# Shaping a minibinder for a bacterial sigma factor protein

The target is a bacterial protein containing an RNA polymerase sigma factor 70 region 4 type 2 domain. Its site is mostly helical, mixing aromatic and aliphatic side chains with many charged ones.

Target sequence: MLAAKEQAFIDLHNQHSARVYRYIACRINDRHRAEELAADVFRIVWEKQPAEPPGIGWLLATARNLLGNEYRGRRRRQELVDRLKEEARSQVPGPDTDERTAVADVLVKLREQDREVLMLSYWDDLTTAELAQTLGCSSSAAAVRLHRARRAFSKAAPAHLMTERKD

Starting binder, 87 residues: MIPRNFFLQAEAIALEILREALRKNSPDSHFRAKHFVSEFIRFFYRLLEDVFGSPYSSERYREIMRAIRESKNVEELLELFEEFIRR

The two are predicted to dock like this:
């Protein structure tokens, strides 16, 4: 019984640990802290002893809550703001790609809510149901938010992306 | 909560994962790096296709995804990814 629960936990960790880490690391840009927060997600799973192994939507909802606490703590200490400013200045787009640069520029311009939904859907590769679970909303609300975010991206995009043809 | 420079941070993390995989030089690290790079590139093309309603980039996407799948080591994978981000 205990050995079966330990094996199920090991399997869950092996299955999802990279996705959970990736989610956190891209949002905090502090590798050591991201490793700690990712471990905390799986520690919470172990402590709660759920009857069924949680899916990625639950794990990312948990990670999102931990990040929210981390951001609030950092805002009081102002550490997160300083790191984000430094990271933004250190990135230089490659001179040889128009599409990559355009995508990066559009994402920078979006409202935080629209950028988050796009990254959860396309980067974190969530289904609408998983997106809803991560955001703590209904599937229909998640679909509406995703549609709005796509439109915001399209409106911010330079004209050449909208008329681009293969050559 | 998502940073403004998320795209550039995701690129930087992909490069970090690739460089760590190069140091570890193991089949597991190569497999994990290949998966991460594939997901980044899929994200890029899926986003463009969904927003603009055109699958016109599918040949380019298929070529790079095949090259990633067929990569023999982390050095090849890193070169493919660096070429992608330079375009």
């Amino acid at each position: 019984m205990l050995a079966a629960k330990e094996q199920a936990f090991i399997d869950l960790h092996n299955q999802h640990s990279a996705r959970v880490y990736r989610y956190i690391a891209c949002r905090i840009n502090d590798r050591h802290r991201a490793e700690e927060l990712a471990a905390d997600v799986f520690r919470i799973v172990w402590e709660k002893q759920p009857a069924e192994p949680p899916g990625i939507g639950w794990l990312l909802a948990t990670a999102r809550n931990l990040l929210g606490n981390e951001y609030r703590g950092r805002r009081r200490r102002q550490e997160l703001v300083d790191r984000l400013k430094e990271e933004a200045r250190s990135q230089v787009p490659g001179p040889d790609t128009d599409e990559r640069t355009a995508v990066a520029d559009v994402l920078v311009k979006l409202r935080e809510q629209d950028r988050e939904v796009l990254m959860l859907s396309y980067w974190d590769d969530l289904t609408t149901a998983e997106l809803a679970q991560t955001l703590g909303c209904s599937s229909s609300a998640a679909a509406v938010r995703l549609h709005r975010a796509r439109r915001a991206f399209s409106k911010a995009a330079p004209a050449h992306l909208m008329t681009e043809r293969k050559d | 909560m998502i940073p403004r420079n998320f795209f550039l941070q995701a690129e930087a993390i992909a490069l970090e994962i690739l460089r760590e995989a190069l140091r570890k030089n193991s089949p597991d690290s190569h497999f994990r790096a290949k998966h991460f790079v594939s997901e980044f590139i899929r994200f890029f093309y899926r986003l463009l296709e969904d927003v603009f309603g055109s699958p016109y980039s599918s040949e380019r996407y298929r070529e790079i995804m095949r090259a990633i799948r067929e990569s023999k080591n982390v050095e090849e994978l890193l070169e493919l990814f660096e070429e992608f981000i330079r375009r």

All structures and outcomes here are predictions, with no binding measurements behind them. Each design is built from the running best and compared with it.

## Helix 2 and the N-terminal loop

The first design makes V51I in binder helix 2, and the modelled interface improves. Isoleucine keeps valine's contacts with target Arg150, Phe153 and Ser154 and also reaches Tyr122, although binder Leu48 leaves target Val103. The extra carbon plausibly fills this partly aromatic patch better. V51I is carried forward.

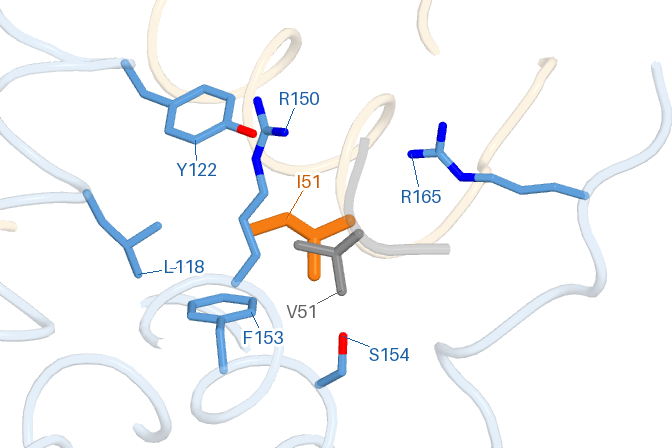
V51I among target Tyr122, Arg150, Phe153 and Ser154, with the old side chain gray, the new one orange and target residues blue. These views use one predicted model apiece and draw its polar contacts as dashes; a bond that most other predictions lack is treated as absent in the text.

With I2F, in the binder's N-terminal loop, predicted affinity falls. The ring reaches target Arg27 but gives up isoleucine's packing and backbone hydrogen bond with target Arg115, apparently a poor trade here. Binder Ile2 stays.

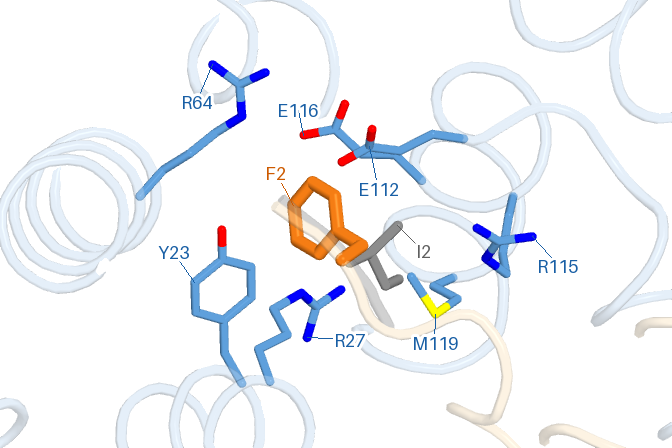
I2F near target Arg27, Glu112, Arg115 and Met119.

Pairing E39A in helix 2 with I85R in helix 4 has a positive predicted effect. Alanine gives up a salt bridge to target Arg22 but still lies against it and adds target Trp123, while binder Arg32 and His35 gain contacts with target Tyr21 and Ala18, respectively. A smaller side chain may let the helix settle closer. Binder Arg85 keeps the backbone hydrogen bond and packing with target Arg100 despite their like charges. Both changes are kept, and neither can be credited alone.

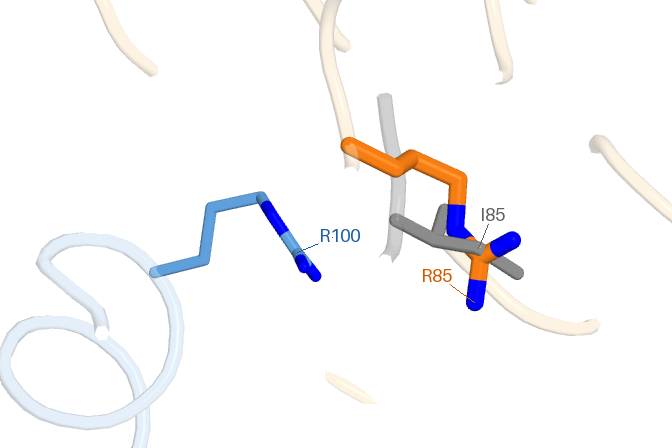
I85R beside target Arg100.

I2F is tried again on this new background, and predicted affinity holds about level. The ring again trades target Arg115 for Arg27, and binder Pro3 loses its backbone hydrogen bond to Arg115. Binder Ile2 already lacks its own hydrogen bond to that arginine, so there may be less to lose. The change is not kept.

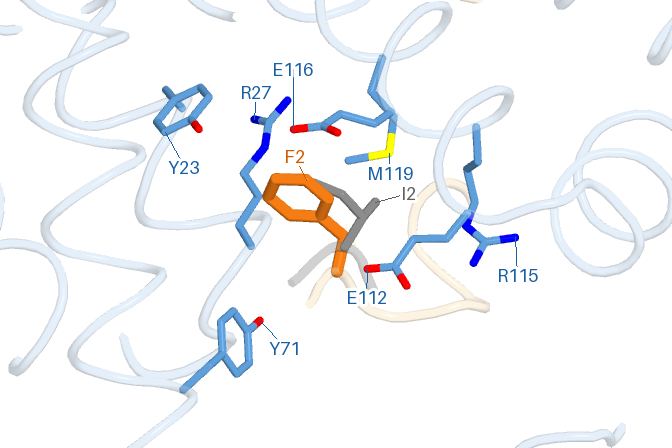
I2F with target Arg27, Glu112, Arg115 and Glu116.

## The start of helix 1

The modelled interface improves when N5D and F6P are made together where the loop enters helix 1. Aspartate rests against target Val108, which asparagine only grazed. Proline retains target Met119 and exchanges Cys26 and Trp123 for Leu107 and Arg115. Aspartate often caps a helix and proline suits its first turn, so the pair may also steady the backbone, though their contributions are not separated. Both join the running best.

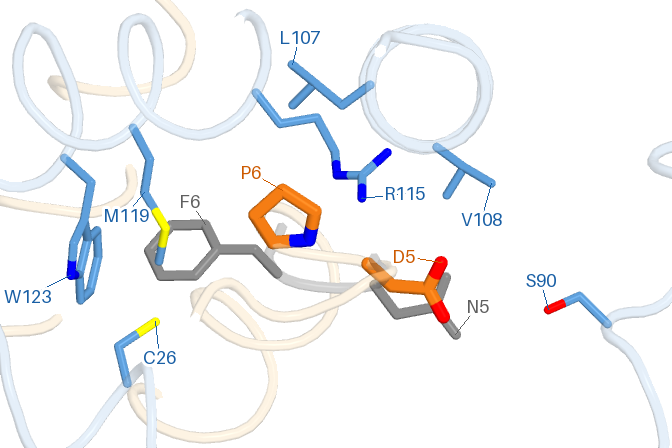
N5D and F6P near target Leu107, Val108, Arg115 and Met119.

## Around target Arg100

Combining F44G in helix 2 with R85E in helix 4 makes predicted affinity fall sharply. Binder Phe44 had covered target Glu99, Arg100 and Val103, and binder Arg85 had held Arg100; neither replacement keeps a lasting contact. The binder shifts, and its Phe7 and Glu11 also lose Arg100. Glycine probably leaves a cavity and loosens the helix, while glutamate forms no salt bridge despite its complementary charge. Either could be responsible, and both are dropped.

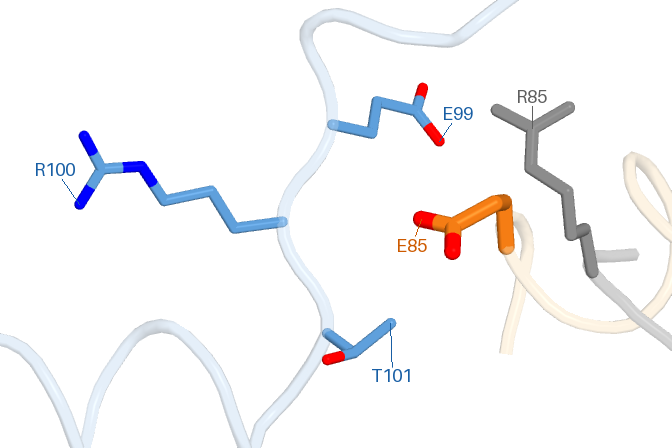
R85E beside target Glu99, Arg100 and Thr101.

For R46W in helix 2 together with R85Y, the predicted effect is strongly negative. Tryptophan lies against target Tyr122, as arginine did. Tyrosine touches target Pro95 and Arg100 but lacks the backbone hydrogen bond to Arg100. That loss may matter, although the contacts do not fully explain so large a fall. The running best stands.

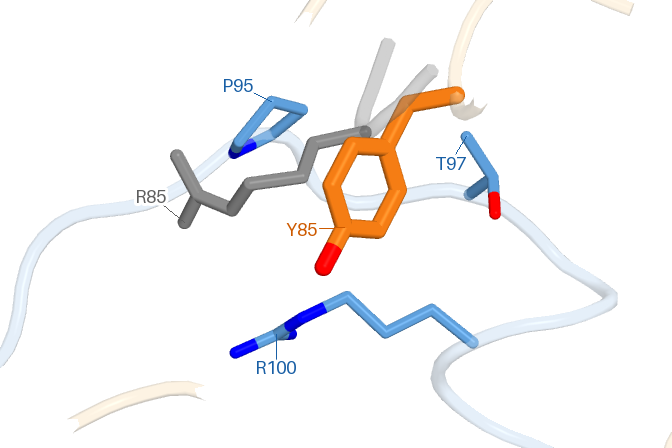
R85Y near target Pro95, Thr97 and Arg100.

M1W at the N-terminus and F40Y in helix 2 leave predicted affinity about the same. Binder residue 1 moves from target Arg64 to Tyr71 and Lys85. Binder residue 40 exchanges packing with target Trp123 for a hydrogen bond to target Arg100. Gains and losses may cancel, and neither change is kept.

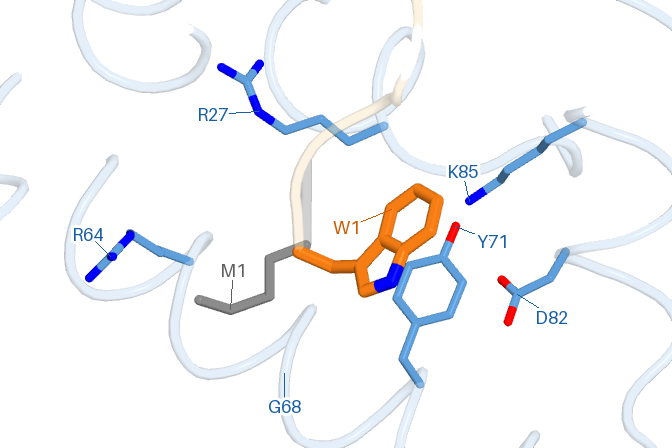
M1W with target Arg64, Tyr71 and Lys85.

## Around target Arg22 and Trp123

With F36V in helix 2, the modelled interface deteriorates. Phenylalanine spans target Tyr21, Arg22, Ala25 and Trp123, whereas valine only brushes Arg22 and Trp123. Hydrophobicity alone seems insufficient without the ring's reach and broad face. Binder Phe36 stays.

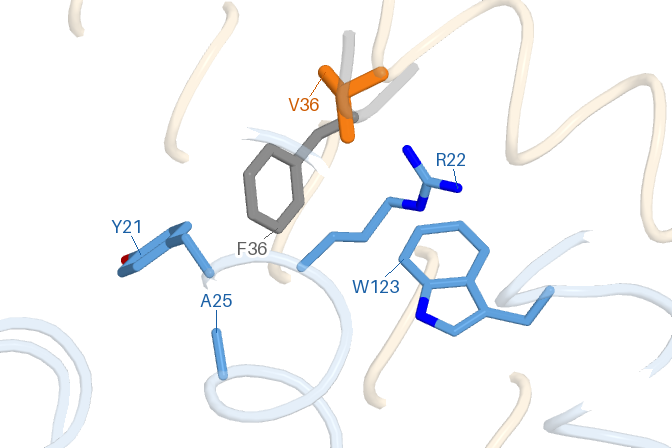
F36V facing target Tyr21, Arg22, Ala25 and Trp123.

The next design joins R4N in the N-terminal loop with A39Q in helix 2, and predicted affinity falls. Asparagine removes a like charge near target Arg115 but makes little contact. Glutamine keeps alanine's partners and adds hydrogen bonds to the backbone of target Tyr122 and Trp123. Meanwhile, binder Pro3 and Pro6 lose target Met119 and Leu107, respectively. The new bonds may not repay the lost packing and the cost of stripping water from glutamine. Both changes are discarded.

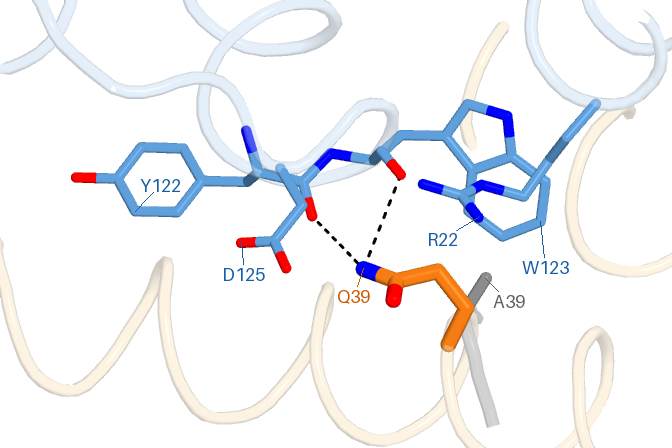
A39Q near target Arg22, Tyr122 and Trp123.

## The N-terminal edge

M1S and S57A, both in binder loops, have a roughly neutral predicted effect. Serine gives up methionine's contact with target Arg64, and binder residue 57 has no stable target partner in either form. Neither position appears to contribute much, and the running best is unchanged.

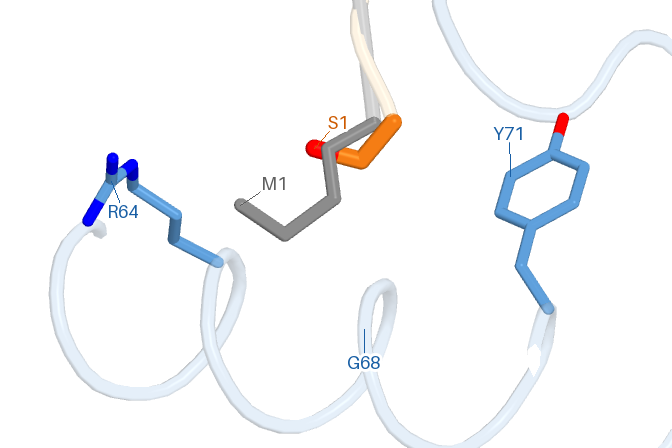
M1S near target Arg64, Gly68 and Tyr71.

Predicted affinity hardly moves with I2Q in the loop plus R32M in helix 2. Glutamine hydrogen-bonds to target Arg27 and keeps Glu116, but leaves Glu112 and Arg115. Methionine touches target Ala18 instead of Tyr21, shedding both a salt bridge to target Glu35 and a likely repulsion from target Arg31. These exchanges may balance, and neither is adopted.

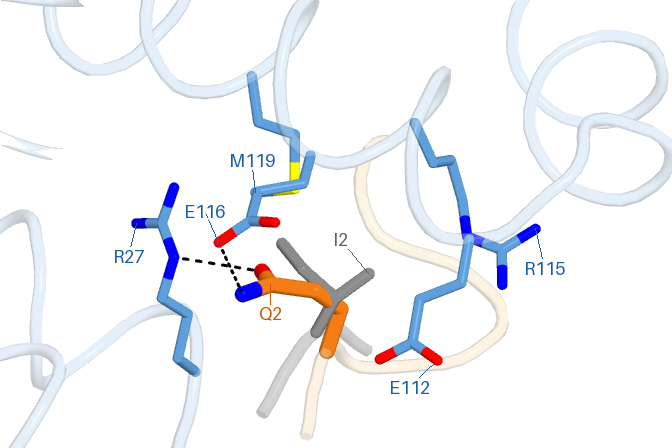
I2Q among target Arg27, Glu112, Arg115 and Glu116.

## The middle of helix 1

E11F has a negative predicted effect. Binder Glu11 forms a salt bridge with target Arg100, while phenylalanine merely skims target Val92. New backbone hydrogen bonds elsewhere do not appear to compensate, suggesting that the charge pair is useful. Glutamate stays.

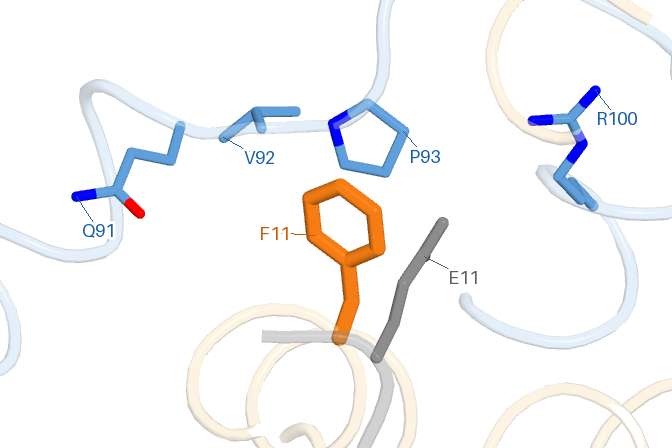
E11F near target Val92 and Arg100.

## Near the target's C-terminal tail

With S57T in the loop after helix 2 and R60H in helix 3, the modelled interface fares about the same. Neither new residue steadily touches the target. Histidine removes a like-charge approach to target Arg165, which perhaps costs little when screened by water. Neither change is carried forward.

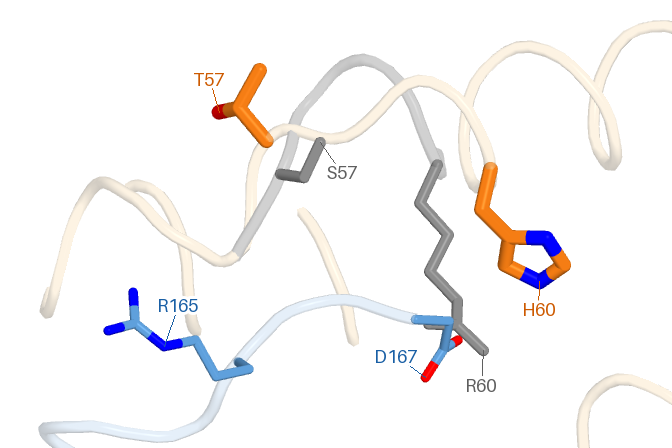
S57T and R60H with target Arg165 and Asp167.

Y56L, in that same loop, leaves predicted affinity essentially unchanged. Tyrosine lies against target Leu161 and Glu164 and hydrogen-bonds to the Leu161 backbone, while leucine holds no lasting contact. Contacts with this possibly mobile tail may be worth little. The running best retains Tyr56.

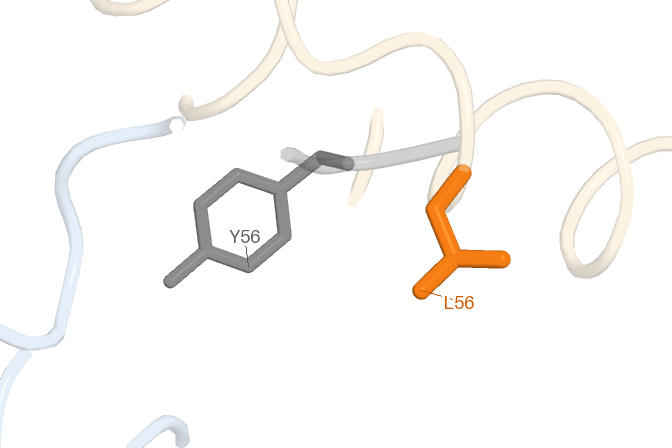
Y56L, with the old binder superimposed on the new pose.

When F44R in helix 2 accompanies Y56W, the modelled interface deteriorates. Arginine forms a salt bridge with target Glu99 but loses phenylalanine's packing on Glu99, Arg100 and Val103. Binder Phe40 and Arg85 also lose packing with target Trp123 and Arg100, respectively. Tryptophan leaves tyrosine's partners for target Arg165. Since position 56 tolerates leucine, F44R is the likelier cause, though it is not tested alone. Both are dropped.

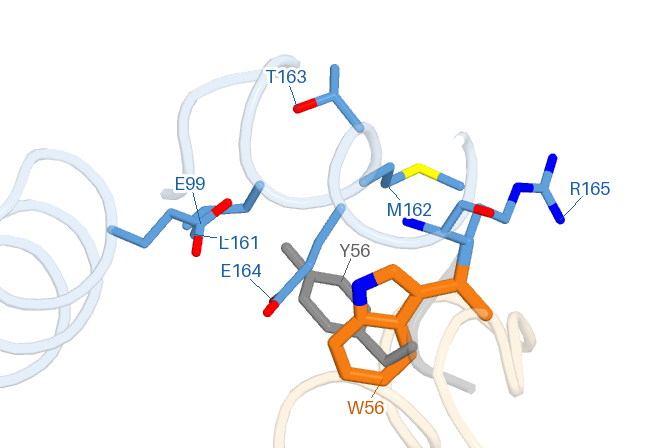
Y56W near target Leu161, Glu164 and Arg165.

## The whole interface

The best design overall carries N5D, F6P, E39A, V51I and I85R. Its modelled interface is greatly improved over the start and is predicted with confidence.

Final sequence: MIPRDPFLQAEAIALEILREALRKNSPDSHFRAKHFVSAFIRFFYRLLEDIFGSPYSSERYREIMRAIRESKNVEELLELFEEFRRR

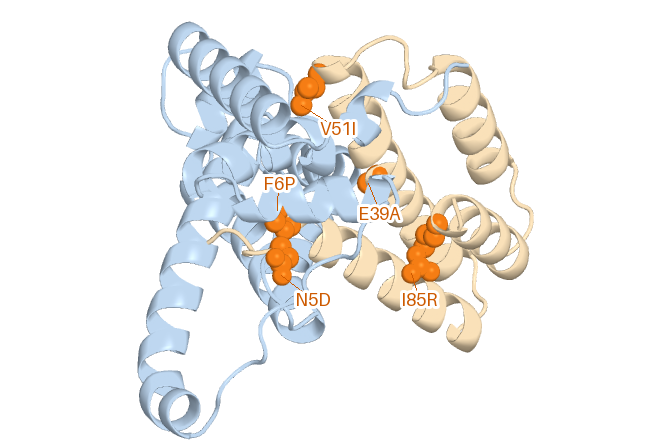
The final complex, with the target pale blue, the binder pale orange and the side chains that differ from the start as orange spheres.

The predictions favor a broad hydrophobic face on binder helix 2: a ring at position 36 against target Tyr21 and Trp123, isoleucine at 51 beside target Phe153, and probably phenylalanine at 44 over target Val103. Binder Phe7, Phe43, Leu47 and Phe52 also pack against the target but are untested. Target Arg100 appears best served by glutamate at binder position 11 and a backbone hydrogen bond from position 85. On the evidence of paired changes only, the predictions also favor alanine at binder position 39, arginine at 85, and aspartate and proline at 5 and 6.

Binder positions 1, 32, 56, 57 and 60 look tolerant, while phenylalanine at 2 offers no predicted gain. The predictions argue against shrinking the central aromatic side chains, replacing the Glu11 salt bridge with a ring, or accepting a new polar contact at the expense of existing packing.